# Reading a nanobody interface with an alpha-glucosidase domain

The target, an alpha-glucosidase C-terminal domain-containing protein from Faecalibacillus (possibly one domain of it): MTLGKYELIMKDDENIYAYKRLYKDEEMIVYCNFSNQEVSYDASILKNEKILIQNYEKHQKGTLKPYESIVFYQKSRA

The starting nanobody: QVQLQESGGGLVQPGGSLRLSCAASGSISSFLVLGWYRQDPGKGRELVALILGEDFTDYAGSVKGRFTISRDNAKNTVYLEMSSLKPEDTAVYYCNALRRKFYRGKEEFWGQGTQVTVSS

Here is the predicted structure of the unmutated complex.
């Protein structure tokens, strides 16, 4: 369920489009690499994440392969 | 360079339906993110629906189950099918698209907007 508020993240990054949806204790976090090269993202916001969708077979946390898109879901208690 | 033109807005009664179209002046097959946003006067644009790649869609909670986003790469067009329209859906609706530059980087394009008014 994606009822939460949309928040664009990494807004200044030339190559990465990323956003999150926050609703109560649920988060969905999306990363897309628009580059033909490997790029890094700050993975410290991922604490108990599960992968909902990915376009590669495996994902290396903190790194996006060329054109990689990945959707994380995590639940945290506040 | 790429131009986006929305159409299909108008006045409709509550419970009605509309189909918004967003025609691109070039191919949309290279666009990785396509979406619809809406804006009330004096407020920022809020996400309504988006497509990542070919098959991942995301919707604002207030429209899920009532609105459907789709893309037709052959016609270079993005659609928003709106049903069960409510007065609170009244807004200017904008098409948005993100395309990768040739090697890396992203370009963002916005349409000029189309007014949707839901009123009895």
């Amino acid at each position: 369920m994606t009822l939460g508020k949309y928040e664009l993240i990494m807004k200044d990054d030339e190559n990465i489009y990323a956003y999150k949806r926050l609703y109560k204790d649920e988060e969905m976090i999306v990363y897309c690499n628009f580059s033909n090269q490997e790029v890094s993202y700050d993975a410290s916001i991922l604490k108990n994440e599960k992968i909902l969708i990915q376009n590669y077979e495996k994902h290396q946390k903190g790194t996006l392969k060329p054109y990689e898109s990945i959707v994380f879901y995590q639940k945290s208690r506040a | 360079q790429v131009q986006l033109q929305e159409s299909g807005g108008g006045l409709v009664q509550p419970g009605g339906s509309l189909r918004l179209s967003c025609a691109a002046s070039g191919s949309i097959s290279s666009f990785l993110v396509l979406g619809w946003y809406r804006q009330d006067p004096g407020k920022g644009r809020e996400l309504v629906a988006l497509i990542l790649g070919e098959d991942f869609t995301d919707y604002a909670g207030s429209v899920k189950g009532r609105f459907t986003i789709s893309r037709d790469n052959a016609k270079n067009t993005v659609y928003l099918e709106m049903s069960s329209l409510k007065p609170e859906d009244t807004a200017v609706y904008y098409c948005n698209a993100l395309r990768r530059k040739f090697y890396r980087g992203k370009e963002e394009f916005w349409g000029q907007g189309t007014q949707v008014t839901v009123s009895s």

The site lies across the target's strands, including Tyr6, Tyr17, Tyr19, Arg21, Met28, Cys32, Ile53 and Val71, and reaches into the loops at Asp13 to Asn15 and Phe34 to Asn36. The binder's CDR2 covers the strands, CDR1 sits by the target's Phe34, and CDR3 runs along the loops. Residues are numbered sequentially along each chain, not by an antibody scheme.

Every structure and outcome here comes from computation, and none from experiment. Substitutions are always in the binder, and each mutant is compared with the working design, the best so far.

1. Q: The binder's Glu54, in CDR2, has no steady contact with the target. What does E54N do? A: It is predicted to improve binding and becomes the working design. Asn54 lies against the target's Ile53, Asn55 and Ser69. Elsewhere, the binder's Arg100 gains a hydrogen bond to target Tyr67, while its Lys106 leaves target Tyr17. A shorter, neutral side chain probably settles here more easily than a carboxylate, which is costly to strip of water.

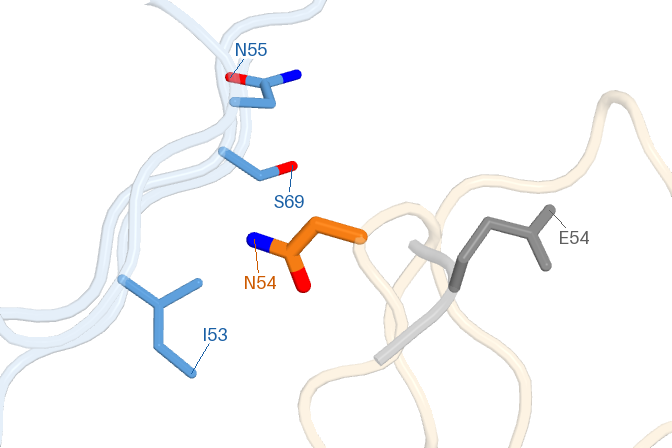
E54N, with the old binder laid onto the new pose: the old side chain is gray, the new one orange, and target Ile53, Asn55 and Ser69 blue. Dashes in these pictures mark polar contacts in a single prediction; the text counts only contacts that most of the models share.

2. Q: Arg100, in CDR3, rests on the target's Phe34 and Tyr67 and hydrogen-bonds to the latter. How does R100P fare? A: It scores far above the working design and is kept. Pro100 gives up the hydrogen bond but still touches both rings. Proline stacks well against aromatics and restricts the backbone, so it may hold CDR3 in a suitable shape.

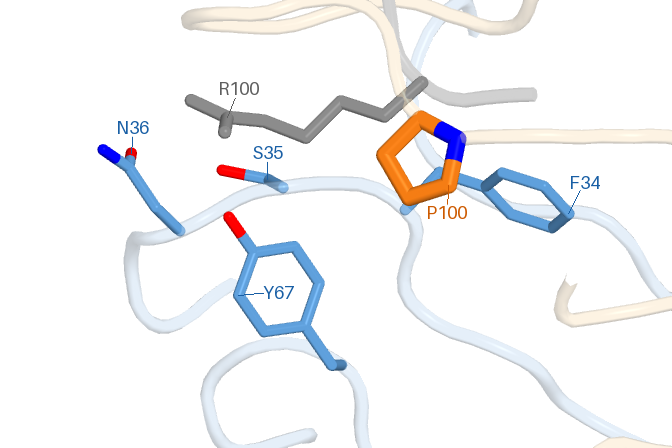
R100P beside target Phe34, Ser35, Asn36 and Tyr67.

3. Q: In CDR2, Leu50 touches the target's Tyr19, and Phe56 covers its Met28, Ile53 and Val71. In CDR3, the backbone of Gly105 hydrogen-bonds to target Asn15. What follows from L50G+F56N+G105S? A: The mutant is expected to hurt binding badly and is dropped. It cannot be placed reliably on the target. Losing two hydrophobic side chains is a plausible cause, though the three changes cannot be separated.

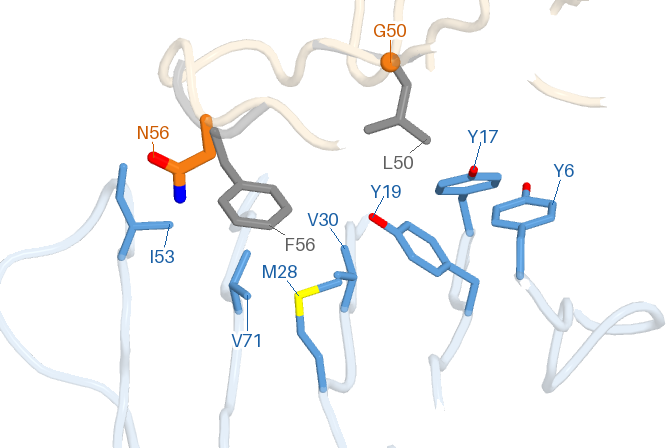
F56N and L50G laid onto the earlier design's pose, near target Tyr19, Met28, Ile53 and Val71.

4. Q: Leu32, in CDR1, touches the target's Phe34. In CDR3, Arg104 forms a salt bridge with target Glu14, while Lys106 hydrogen-bonds to the backbone of target Asp13 and Ile16 and lies against Glu14 and Phe34. What about L32P+R104G+K106P? A: It scores far below the working design and is discarded. No dependable pose emerges. Two positive charges vanish beside an acidic loop, and two prolines constrain the backbone; either could contribute.

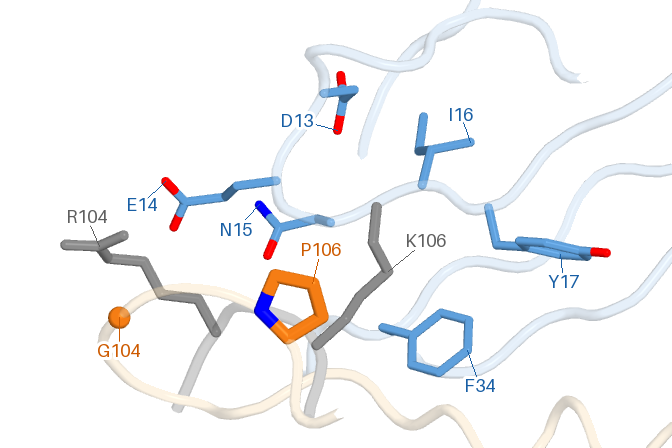
K106P and R104G laid onto the earlier design's pose, near target Asp13, Glu14, Ile16 and Phe34.

5. Q: The binder's Leu32 touches target Phe34. In CDR3, Leu98 meets target Tyr17 and Phe34, and Tyr103 only grazes Ser35 and Asn36. How does L32I+L98M+Y103G compare? A: It outperforms the working design in silico, and all three substitutions carry forward. Ile32 adds target Cys32, Met98 keeps both aromatic partners, and Gly103 makes a main-chain hydrogen bond with the backbone of target Asn36. The binder's Asn54 stops packing against target Ser69. Closer packing and a more pliable loop may both help, but no single change can take the credit.

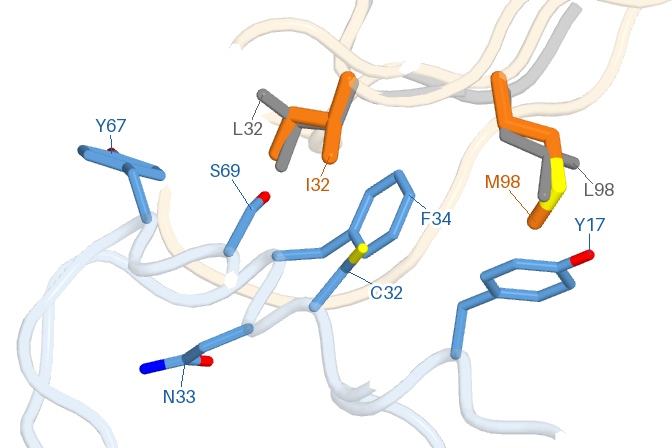
L32I and L98M beside target Tyr17, Cys32 and Phe34.

6. Q: The binder's Phe56 sits on the target's Met28, Ile53 and Val71. What happens with the larger ring of F56W? A: It is predicted to impair binding, so phenylalanine stays. Trp56 keeps those partners and also reaches the target's Leu52, so the contacts alone do not explain the result. The bulkier indole may fit the patch less comfortably.

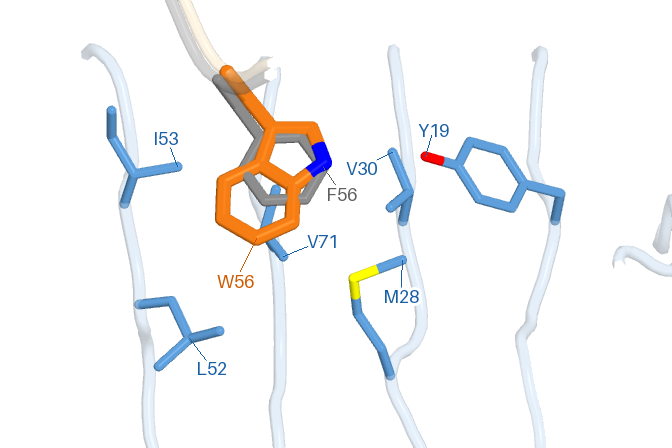
F56W among target Met28, Leu52, Ile53 and Val71.

7. Q: The binder's Asn54 touches target Ile53 and hydrogen-bonds to the Ser69 backbone. Its Pro100 rests on target Phe34 and Tyr67, and its Lys106 bonds to the backbone of target Asp13 and Ile16. What does N54Q+P100F+K106Y do? A: It underperforms severely in silico and is set aside. The model finds no convincing placement. Each substitution enlarges a residue already in contact, so crowding is possible, as is a penalty for losing the lysine's charge.

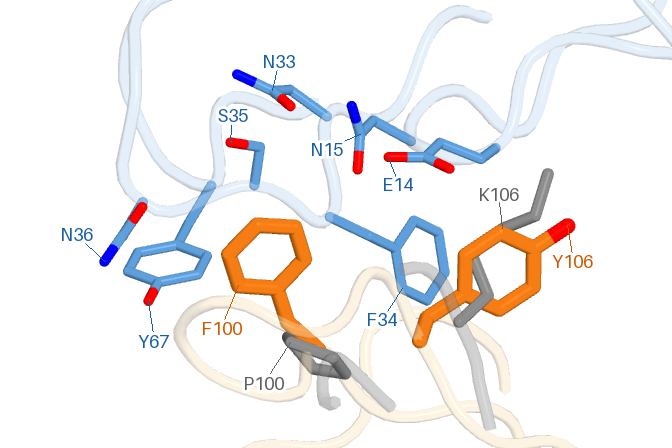
K106Y and P100F laid onto the earlier design's pose, near target Glu14, Asn15, Phe34 and Tyr67.

8. Q: Gly53, in CDR2, makes no lasting contact with the target. What comes of G53N? A: It is expected to help and joins the working design. Asn53 hydrogen-bonds to the target's Ser69 and to the backbone of its Tyr67. The binder's Ile32 now reaches Tyr67 too, and its Asn54 settles against target Asn55 and Ser69. The small amide seems to satisfy polar groups that glycine could not reach.

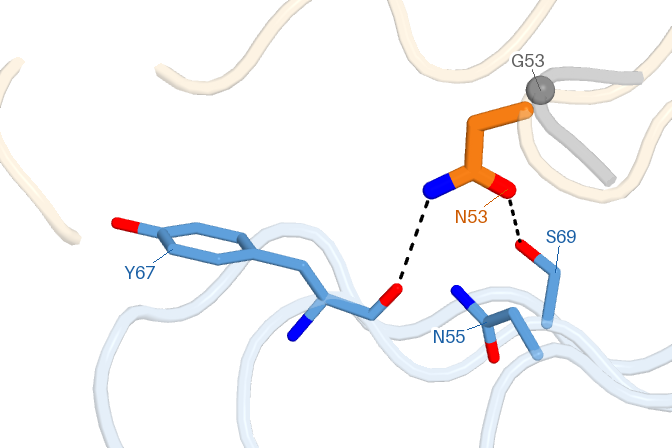
G53N beside target Asn55, Tyr67 and Ser69.

9. Q: In CDR2, Leu50 touches target Tyr19, Asp55 brushes target Ile53, and Phe56 covers Met28, Ile53 and Val71. Where does L50F+D55Y+F56P land? A: It scores far below the working design and is not kept. With no trustworthy pose, the reason is uncertain. Proline removes the ring at 56 and may distort CDR2, while the new aromatics could crowd the surface.

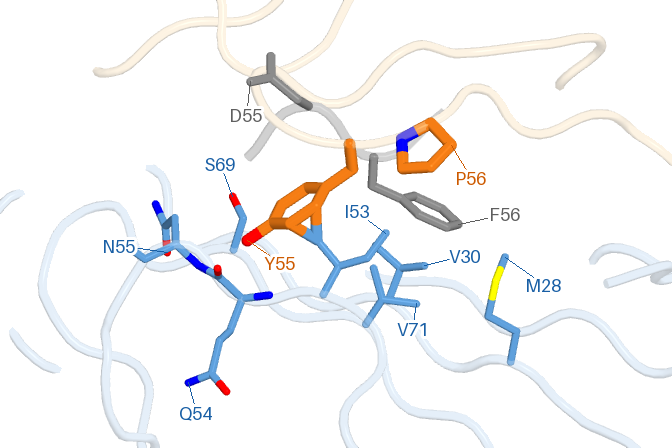
D55Y and F56P near target Met28, Ile53, Asn55 and Val71.

10. Q: Phe102, in CDR3, has no steady partner on the target. Does F102R matter? A: It scores about level with the working design, which stays as it is. Arg102 finds no partner either. The binder's Arg104 gains packing on target Glu14, while its Asp58 loses packing on target Tyr19. Position 102 probably faces solvent, where either side chain is tolerated.

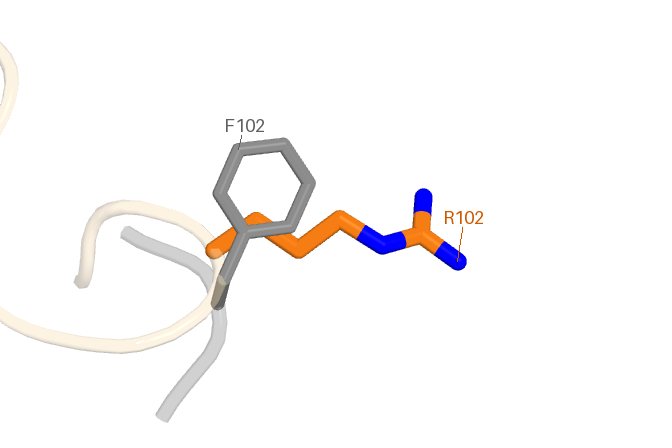
F102R, with no target residue close enough to be drawn.

11. Q: The binder's Leu52, in CDR2, touches target Cys32. Its Phe56 covers target Met28, Ile53 and Val71, and its Arg104 pairs with target Glu14. What is the effect of L52P+F56R+R104S? A: It is predicted to impair binding greatly and is dropped. Its position on the target is unresolved. A charge over a hydrophobic patch, a lost salt bridge and a proline in CDR2 are all possible causes.

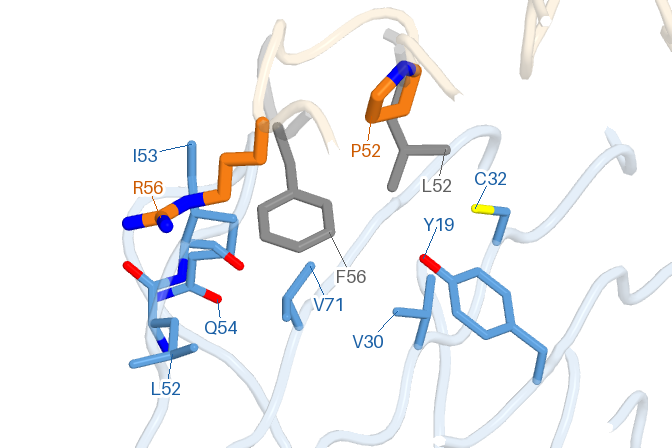
F56R and L52P laid onto the earlier design's pose, near target Val30, Cys32, Ile53 and Val71.

12. Q: With the binder's Leu52 resting on target Cys32, what does L52P do alone? A: It underperforms in silico, though less than the preceding triple mutant, and leucine stays. Pro52 only skims target Cys32 and Ser69. A few contacts appear elsewhere, but the binder's Asn54 leaves target Ile53 and its Gly103 loses the backbone bond to target Asn36. Proline probably lacks leucine's reach. This substitution alone does not reproduce the triple mutant's large drop.

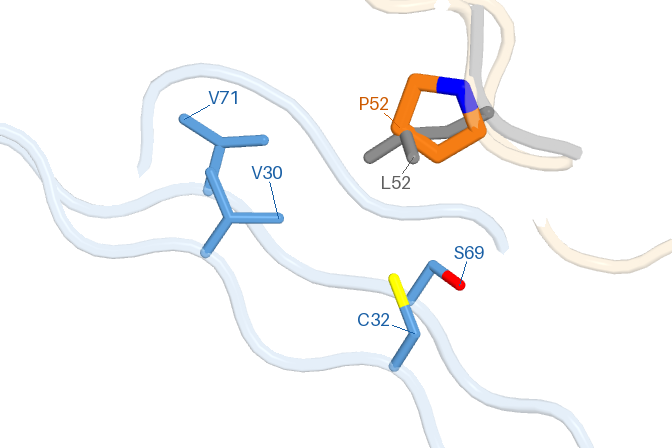
L52P beside target Val30, Cys32, Ser69 and Val71.

13. Q: Tyr59, in CDR2, hydrogen-bonds through its backbone to the target's Arg21. How does Y59T fare? A: It makes little predicted difference and is not adopted. Thr59 keeps only a faint contact with Arg21, which suggests that neither the ring nor that bond contributes much.

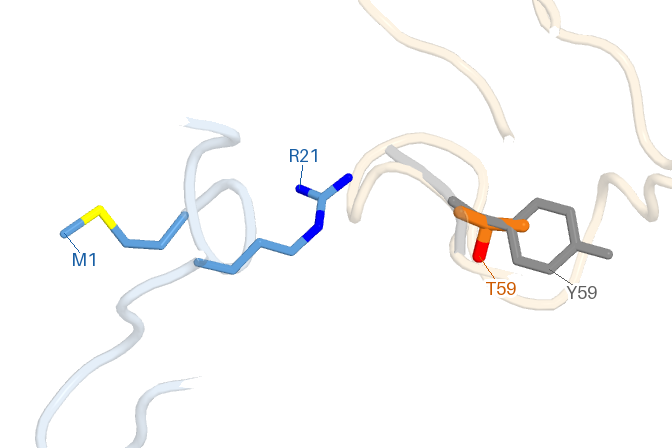
Y59T near target Met1 and Arg21.

14. Q: The binder's Phe56 covers target Met28, Ile53 and Val71. Its Asp58, also in CDR2, hydrogen-bonds to target Tyr19 and forms a salt bridge with Arg21, while Arg99, in CDR3, grazes target Phe34. What about F56Y+D58W+R99F? A: It is expected to hurt binding greatly and is discarded. No reliable complex is modelled. Tryptophan cannot replace aspartate's charge pairing, which is a plausible cause, though the other substitutions may share the blame.

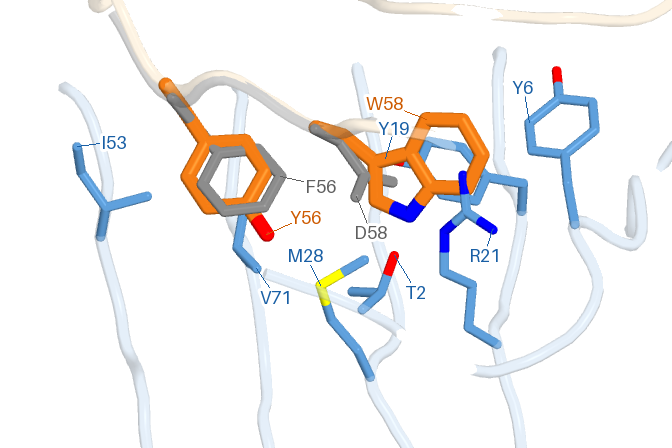
F56Y and D58W laid onto the earlier design's pose, near target Tyr19, Arg21, Met28 and Ile53.

15. Q: The binder's Leu52 contacts target Cys32. How does another branched hydrophobe, L52V, compare? A: It scores below the working design and is not kept. Val52 makes only glancing contact with target Val30, Cys32 and Ser69. Despite small gains for the binder's Phe56 and Lys106, its Ile32 and Asn53 lose their contacts with target Tyr67, and its Asn54 leaves target Ile53. Like proline, valine seems too short to seat CDR2 as leucine does.

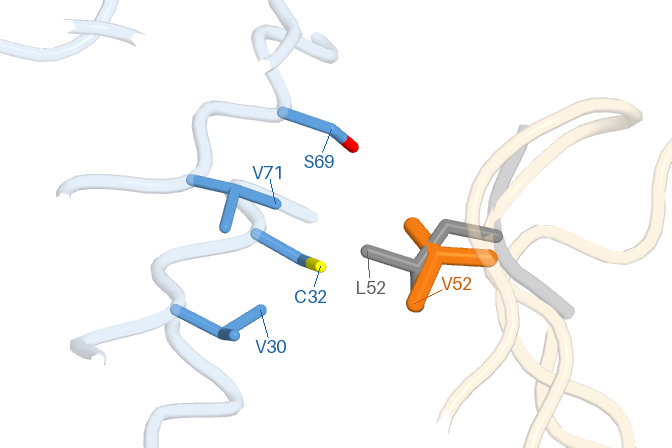
L52V beside target Val30, Cys32, Ser69 and Val71.

16. Q: The binder's Ile32 touches target Cys32, Phe34 and Tyr67. Its Gly103 backbone hydrogen-bonds to target Ser35 and Asn36, and its Arg104 pairs with target Glu14. What does I32P+G103R+R104G do? A: It underperforms by a wide margin in silico and is dropped. Pro32 retains only Phe34, Arg103 has no steady partner, and Gly104 loses the salt bridge. Moving the arginine one place evidently does not preserve its pairing, and the combined losses probably explain the result.

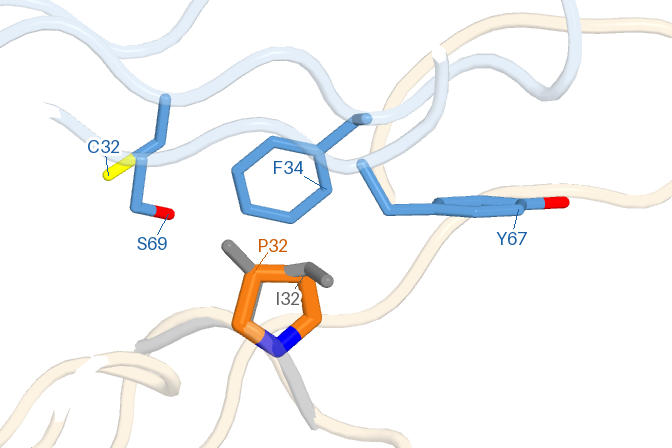
I32P beside target Cys32, Phe34, Tyr67 and Ser69.

17. Q: The binder's Phe56 spans target Met28, Ile53 and Val71. What happens with the smaller F56L? A: It is predicted to impair binding, so phenylalanine remains. Leu56 holds Ile53 and Val71 but loses Met28. Since tryptophan also scores lower, the patch appears to suit a flat ring of phenylalanine's size.

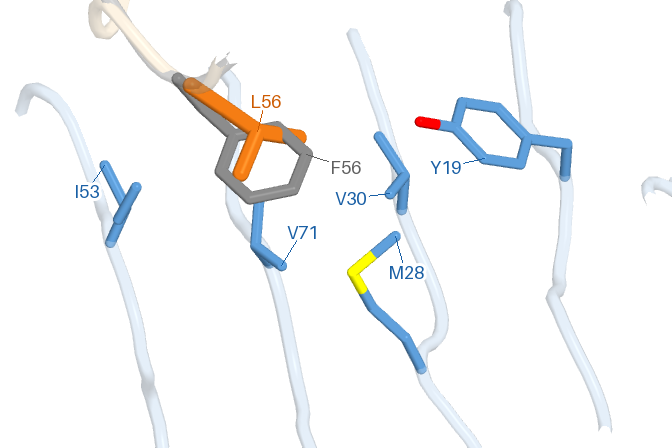
F56L near target Met28, Ile53 and Val71.

The best design overall is mutant 8, which carries L32I+G53N+E54N+L98M+R100P+Y103G. It scores far above the starting nanobody, and its interface is modelled with confidence.

Its sequence: QVQLQESGGGLVQPGGSLRLSCAASGSISSFIVLGWYRQDPGKGRELVALILNNDFTDYAGSVKGRFTISRDNAKNTVYLEMSSLKPEDTAVYYCNAMRPKFGRGKEEFWGQGTQVTVSS

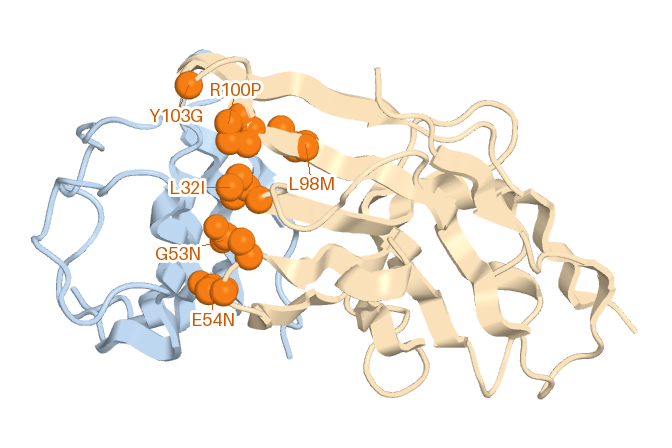
The final complex, with the target pale blue, the binder pale orange, and side chains that differ from the start as orange spheres.

What does this target want from a binder? The predictions favor well-fitted hydrophobic side chains over its strands: Phe56 on the target's Met28, Ile53 and Val71, and Leu52 on its Cys32. Around target Phe34 they favor Pro100, alongside Ile32, Val33 and Met98. Near target Ser69, small neutral amides at binder positions 53 and 54 are preferred. Single substitutions support the choices at 52, 53, 54, 56 and 100, whereas Ile32, Met98 and Gly103 are supported only as a set.

The modelled interface also relies on the binder's Asp58 pairing with target Arg21, and on its Arg104 and Lys106 meeting the acidic loop at target Asp13 and Glu14. Mutants that remove these charges score far lower, although each carries other changes as well. Positions 59 and 102 tolerate the one replacement tried at each. The predictions argue against shortening Leu52, making Phe56 larger or smaller, and adding proline indiscriminately: it is favored at 100, but disfavored at 52 and found only in poorly scoring combinations at 32, 56 and 106.